The target is the phosphohistidine phosphatase SixA from an Ignavibacteria bacterium.

Target sequence: MKNLLLIRHAKSSWDEPGLEDRERPLSDRGIKDVAQMANVLKSYNINFDKILCSGAMRARMTIEIMNETLKLDPQKIEFMDELYNASRRDILNLLKQLDDELMTVAIVGHNPGLTDLANFLLYDFEYELPTCGMVFIELDVNKWSELKSGTGILKFYEYPKKHKP

Starting minibinder sequence: MSSYEKLLEALIELIRKSKSAIEYYMMANELRKALRKRGYSEEAVELLRRIYKAMEEIFDERMRERGGSSSS

Predicted starting complex, target first:
């Protein structure tokens, strides 16, 4: 049995005409959403073995802010350029190569790849993952290489608007 | 150049003194909004790049410190 958390980076800023896409920071709303969602995630008491995060600034800011609440060992967080705007197929192939001793893994990345991957693994998940959205999937496999369509069971789906007062 | 470099050094020092990623990213966003109000020159964009790069480096340094010790 494996567990996978998919985290879409929080809302980025669109107003900086001189910055390249990789360099775009989170907006103020994005920063506040991450702080809120970090508390939601902490309440689930998940023991992560590894977090794989896109190298894009907006993804990096997302995990860095979350980790102020989660306080994970830095050796568990890995930044990967391969996750920058990665497709479903790219992410799935990366997951299939993971060490089978890793039981619980998180991906911090981008749409549409994350949404497409959730729809691929979950039988009835037809939502577009919003910014700072989190999907936790229990995978009925013993090895990461065994991942295929419909192997997942949705454990929770969290997003900022769900927790607005 | 010298005023630009002095501003950058001052901002990096403030970021290094901050114990919170939320705090220094909010500070960086306030700077970004102030620069936007004046118009984004090439110099302003370069300042933003260097600030975010410095924050990335500070985060990595702090993560290495946590990996070997208890929090304080």
């Amino acid at each position: 049995m494996k567990n996978l958390l998919l985290i879409r980076h929080a809302k980025s800023s669109w107003d900086e005409p001189g910055l390249e896409d990789r360099e775009r920071p989170l907006s103020d709303r994005g920063i506040k959403d991450v702080a809120q969602m970090a508390n939601v995630l902490k309440s689930y008491n998940i023991n992560f073995d590894k977090i794989l995060c896109s190298g894009a600034m907006r993804a990096r800011m997302t995990i860095e802010i979350m980790n102020e609440t989660l306080k994970l060992d830095p050796q568990k967080i890995e930044f990967m350029d391969e996750l920058y705007n990665a497709s479903r197929r790219d992410i799935l192939n990366l997951l299939k190569q993971l060490d089978d001793e890793l039981m619980t893994v998180a991906i911090v990345g981008h749409n549409p790849g994350l949404t497409d991957l959730a729809n691929f693994l979950l039988y009835d998940f037809e939502y577009e993952l919003p910014t700072c959205g989190m999907v936790f999937i229990e995978l009925d496999v013993n090895k990461w290489s065994e991942l295929k369509s419909g192997t997942g069971i949705l454990k929770f789906y969290e997003y900022p608007k769900k927790h607005k007062p | 150049m010298s005023s630009y470099e002095k501003l950058l050094e001052a901002l990096i020092e403030l970021i290094r003194k901050s114990k919170s990623a939320i705090e220094y990213y909010m500070m960086a966003n306030e700077l970004r909004k102030a620069l936007r109000k004046r118009g984004y020159s090439e110099e302003a964009v370069e300042l933003l790049r260097r600030i975010y790069k410095a924050m990335e480096e500070i985060f990595d340094e702090r993560m290495r410190e946590r990996g070997g010790s208890s929090s304080s």

Every structure and binding outcome here is a computed prediction, and none comes from an experiment.

## Mutant 1: R36A

The R36A variant is predicted to bind about as well as the running best, our starting design. R36, on the binder's second helix, forms a salt bridge with D15 in a target loop. Alanine has neither the reach nor the charge for that, so this bridge looks dispensable. We keep R36.

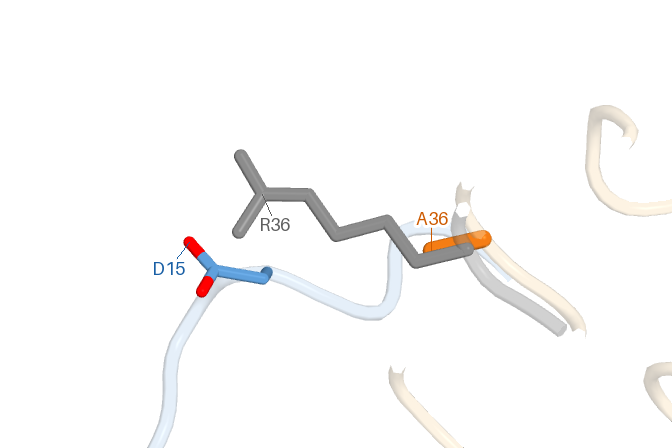
R36A near target D15, with the old side chain in gray, the new one in orange and target residues in blue. Here and below, any dashes link polar atoms that lie close in one sampled model; the discussion ignores those that don't recur across predictions.

## Mutant 2: R32Y

Carrying R32Y, the binder is expected to attach with about equal firmness. Arginine, also on the second helix, hydrogen bonds to target S13 and pairs with E16. Tyrosine instead lies against W14 and E16, hydrogen bonding to the latter, while binder R36 picks up a salt bridge to E16. The exchange seems roughly even, and we leave it behind.

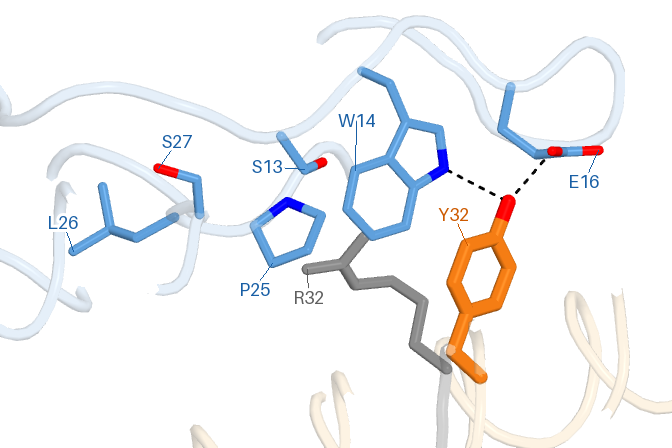
R32Y with target S13, W14, E16 and P25 to S27.

## Mutant 3: Y40V

With Y40V, modelled binding appears unaffected. From the loop after the binder's second helix, tyrosine rests against target E16 and P17, whereas the smaller valine reaches only P17. A large ring seems unnecessary here, but the running best stays as it is.

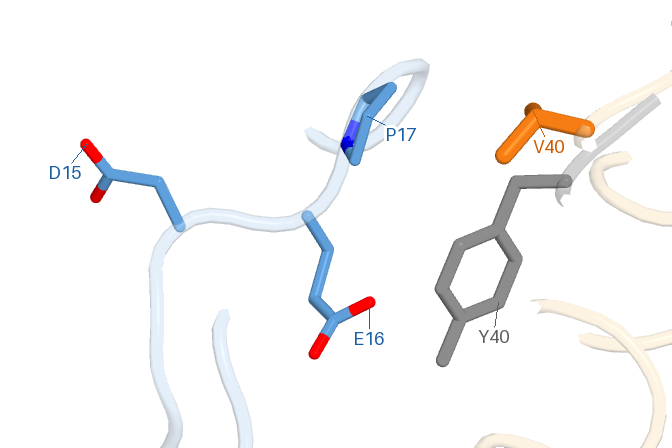
Y40V beside target D15, E16 and P17.

## Mutant 4: E56P+R66S

The E56P+R66S variant's affinity is estimated to be higher than that of the running best. Both changes sit on the binder's third helix. E56 gives up a salt bridge with target R60, and proline nestles against M57 and R60. R66 leaves target P74, with serine just grazing Q75, and binder F59 now meets P74.

Proline usually strains a helix, but its compact nonpolar ring may suit the surface by M57. We cannot separate the two changes, and we carry both forward.

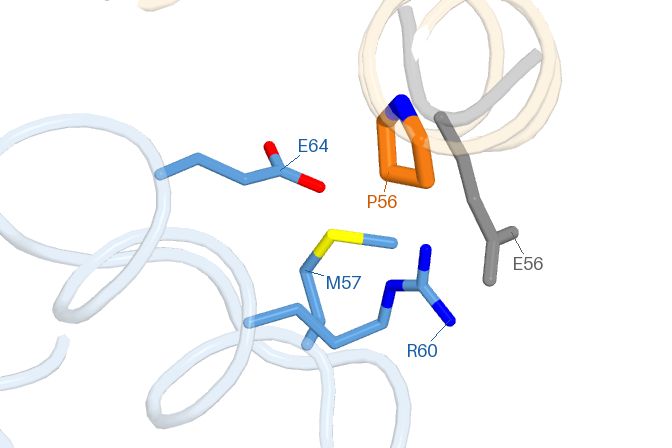
E56P with target M57, R60 and E64.

## Mutant 5: G68L

In this binder, G68L is not predicted to alter binding. The position lies in the binder's tail, where neither glycine nor leucine holds a lasting contact with the target. Binder F59 and S66 gain contacts with target I77 and Q75, to no evident benefit. We keep glycine.

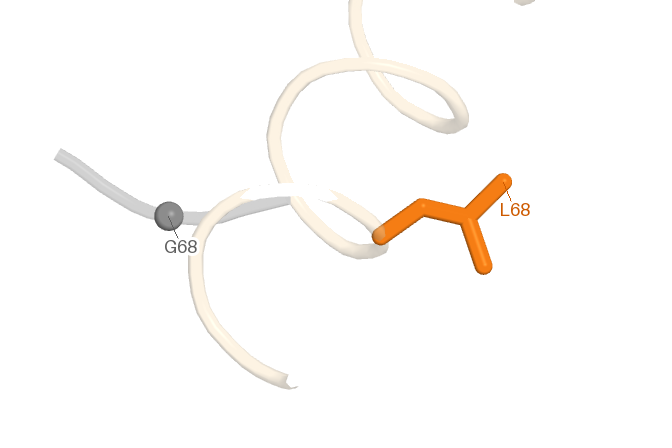
G68L, with the old binder overlaid on the new pose and no target residue near enough to draw.

## Mutant 6: R49K+Y52L+M55S+P56I

If R49K+Y52L+M55S+P56I is introduced, the computed verdict is a large impairment. All four lie on the binder's third helix. Lysine preserves R49's bonds to target E23 and the G18 backbone, and isoleucine meets M57 and R60 as proline does. But leucine at 52 loses target P25, serine loses M55's faint touch on E64, and the binder shifts.

Removing the ring at 52 is a plausible cause, though four simultaneous changes cannot establish it. We keep none.

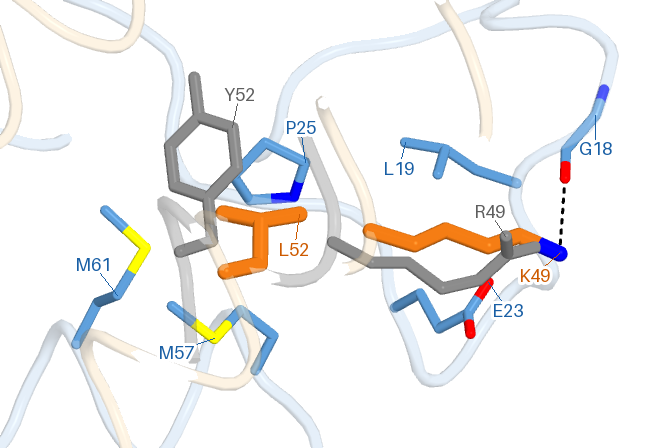
R49K and Y52L with target G18, L19, E23, P25, M57 and M61.

## Mutant 7: R32H+K33R+Y40L+V45I

The R32H+K33R+Y40L+V45I variant is predicted to be a stronger binder than the running best. Histidine at 32 gives up arginine's links to target S13 and D15 and hydrogen bonds to E16. R33 retains the salt bridge to target D28, L40 rests on E16, and I45, on the binder's third helix, covers G18 as valine does.

Elsewhere, binder F59 reaches target I77, and binder E30 no longer crowds the like-charged D28. That relief may help, but no single change can take the credit. All four go forward.

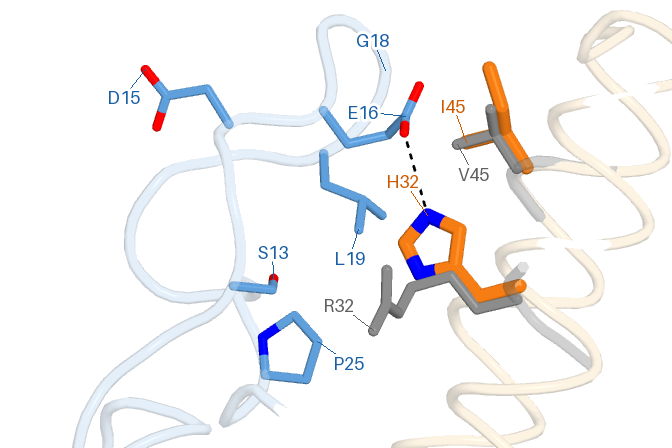
R32H and V45I with target S13, D15, E16, G18, L19 and P25.

## Mutant 8: Y25F+R36W+Y52W+K53E

Carrying Y25F+R36W+Y52W+K53E, the binder is expected to hold on about as firmly as the running best. Phenylalanine at 25, on the second helix, loses the hydrogen bond to target E64 but stays against I31, M61 and I65. W36 trades a salt bridge with target E16 for contact with P17. W52 leaves P25 to lie along A56, M57 and R60, and E53 loses lysine's slight touch on M57.

The pose shifts, and losses and gains may cancel. We adopt none of these.

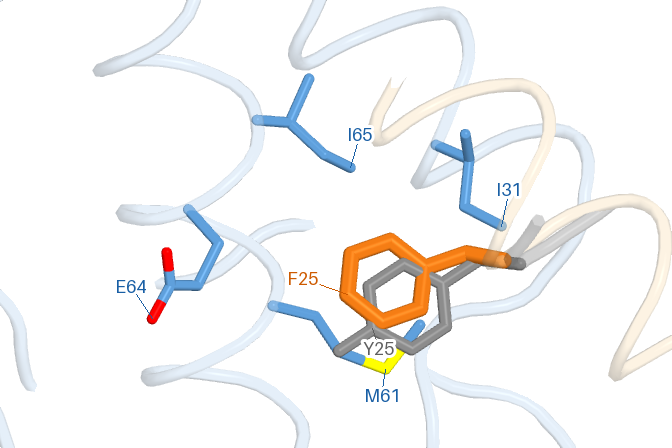
Y25F among target I31, M61, E64 and I65.

## Mutant 9: Y25F+R49E+S66K+G67Q

With Y25F+R49E+S66K+G67Q, predicted binding appears greatly diminished. F25 again loses the bond to target E64, and positions 66 and 67 have only marginal contacts before or after. At 49, glutamate forfeits both the salt bridge to target E23 and the hydrogen bond to the G18 backbone. Binder F59 also slips off target P74 and I77.

Since Y25F is tolerated in the previous combination, the likeliest cause is the charge reversal beside acidic E23. We discard this mutant.

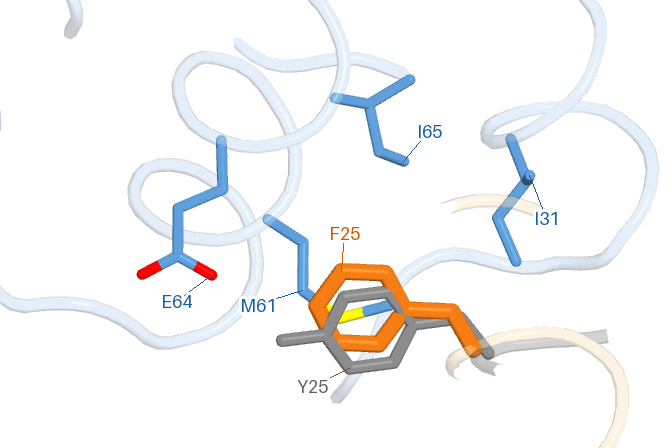
Y25F with target I31, M61, E64 and I65.

## Mutant 10: R33I

The R33I variant's affinity is estimated to be close to that of the running best. Isoleucine abandons the salt bridge to target D28 and finds no other partner, while binder R36 gains contact with target W14. Exposed charge pairs compete with water and often contribute little, which may apply here. R33 stays.

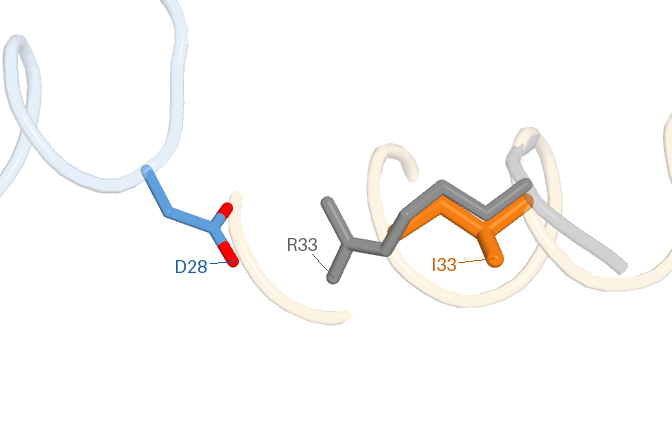
R33I near target D28.

## Mutant 11: Y52F+K53Y

In this binder, Y52F+K53Y reduces predicted binding. Phenylalanine keeps target P25 but moves from M57 to M61, while the new tyrosine at 53 settles against E23 and M57. Binder P56 loses M57 and its backbone hydrogen bond to R60. The added ring may disturb the fit around M57, or the hydroxyl at 52 may matter. We take neither change.

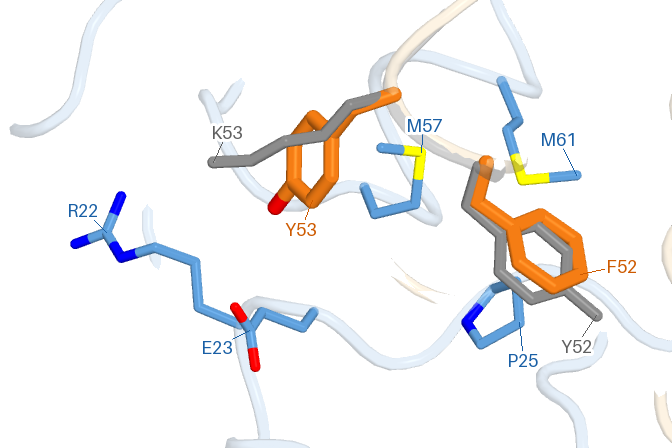
Y52F and K53Y with target R22, E23, P25, M57 and M61.

## Mutant 12: N29D+R33E+K53R+D60N

If N29D+R33E+K53R+D60N is introduced, the predicted result is impairment. N29, on the binder's second helix, hydrogen bonds to target D28 and the L26 backbone. Aspartate cannot donate those bonds and puts a negative charge beside D28. E33 and N60 lose salt bridges to target D28 and R60, respectively, although R53 gains one to E23.

Since R33I alone is tolerated, repulsion at 29 and the lost bridge at 60 are stronger suspects than the lost bridge at 33. The running best stands.

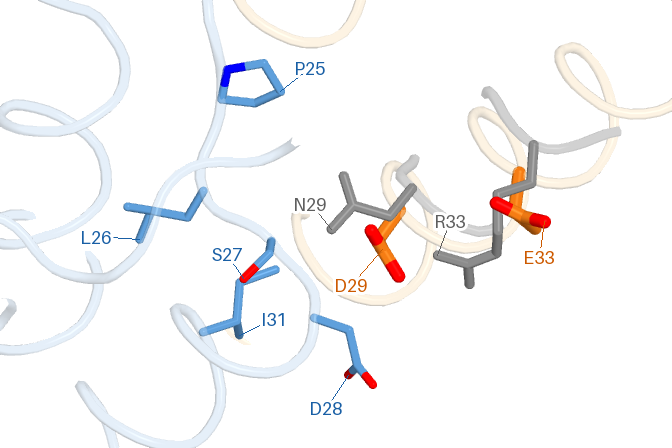
N29D and R33E with target P25 to D28 and I31.

## Mutant 13: M26I

The M26I variant is computed to bind much like the running best. Methionine, on the binder's second helix, touches target D28 and I31, and the shorter isoleucine keeps only I31. Nonpolar contact with I31 may be all this position needs. We retain methionine.

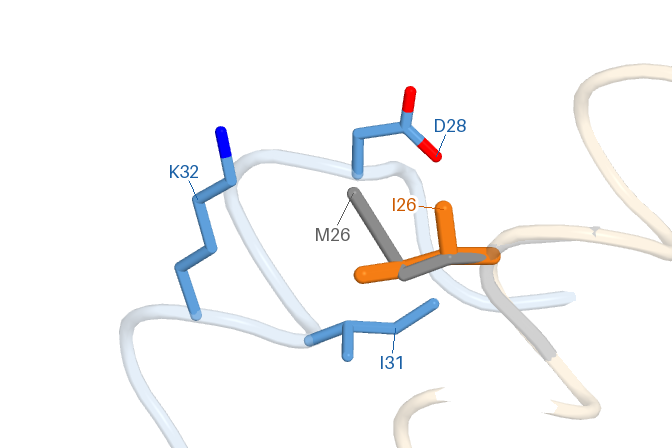
M26I with target D28, I31 and K32.

## Mutant 14: Y52N

Carrying Y52N, the binder is expected to attach less firmly. Tyrosine spans target P25 and M57, while the small, polar asparagine reaches only M57. The pose shifts, and binder P56 loses M57 too. This lone change shows that position 52 matters in the model, probably because a broad side chain covers these nonpolar residues. Y52 stays.

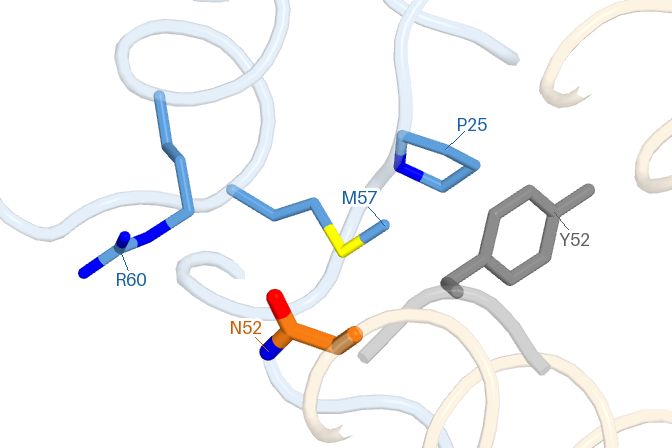
Y52N with target P25, M57 and R60.

## Mutant 15: L8K

With L8K, modelled binding appears enhanced. Position 8 is on the binder's first helix, and neither residue makes sustained contact with the target. Elsewhere, binder M63 gains target Q75, while Y25 loses I31, F59 loses E64 and P56 loses its backbone bond to R60. These contacts do not explain the improvement. L8K joins the running best.

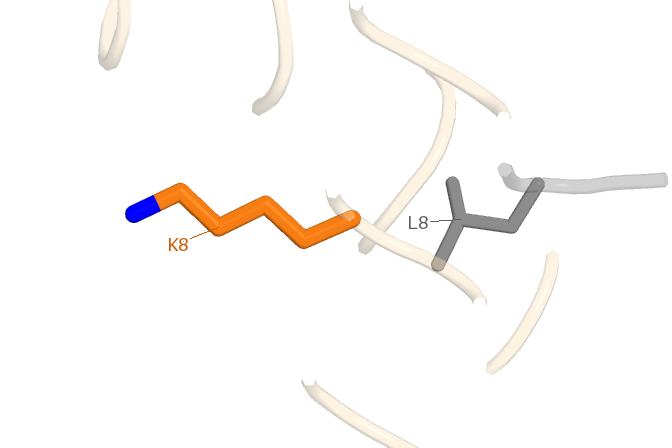
L8K, with the old binder superimposed on the new pose and no target residue close enough to show.

## Mutant 16: N29L+I45L+P56L+F59V

The N29L+I45L+P56L+F59V variant's affinity is estimated to be far lower than that of the running best. Leucine at 29 touches target S27 and I31 but sacrifices both of asparagine's hydrogen bonds. L45 still covers G18, and L56 keeps M57 and R60 but loses E64. Valine at 59 touches only E64, leaving the nonpolar P74 and F79 that phenylalanine covers.

The losses at 29 and 59 look the most costly, though neither is isolated. We keep none of the four.

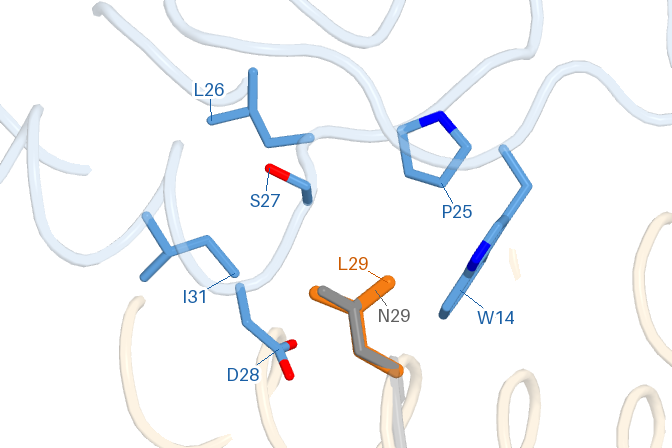
N29L with target W14, P25 to D28 and I31.

## What this target wants

The best design overall is mutant 15, which carries L8K+R32H+K33R+Y40L+V45I+E56P+R66S. It is predicted to bind far better than the start, with a confidently modelled interface.

Final sequence: MSSYEKLKEALIELIRKSKSAIEYYMMANELHRALRKRGLSEEAIELLRRIYKAMPEIFDERMRESGGSSSS

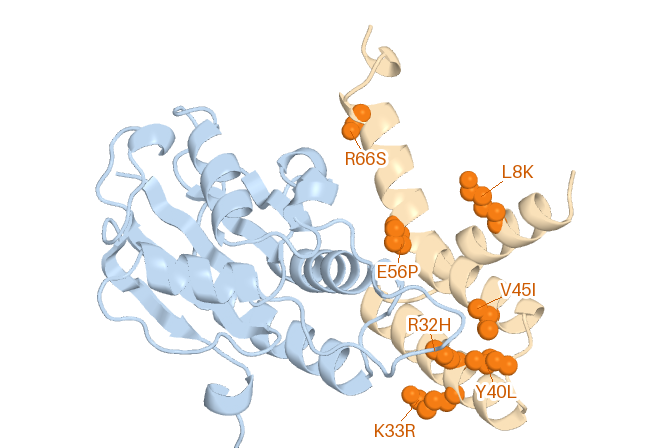
The final complex, with the target in pale blue, the binder in pale orange and side chains that differ from the start as orange spheres.

The predictions favor aromatic side chains over the target's nonpolar patches: binder Y52 across P25 and M57, a ring at 25 against M61 and I65, and F59 on P74 and F79. They also favor a positive residue at 49 for target E23, and asparagine at 29 for D28 and the L26 backbone. Compact proline at 56 fits by target M57, with binder D60 pairing with target R60 nearby. Of these positions, only 52 is tested alone, so the rest is inferred from combinations and contacts.

Binder positions 26, 32, 33, 36, 40 and 68 each tolerate a substitution, and the gain from K8 remains unexplained. The predictions argue against shrinking the rings at 52 or 59, removing the hydrogen bond donor at 29, and placing acidic side chains beside the target's E23 or D28.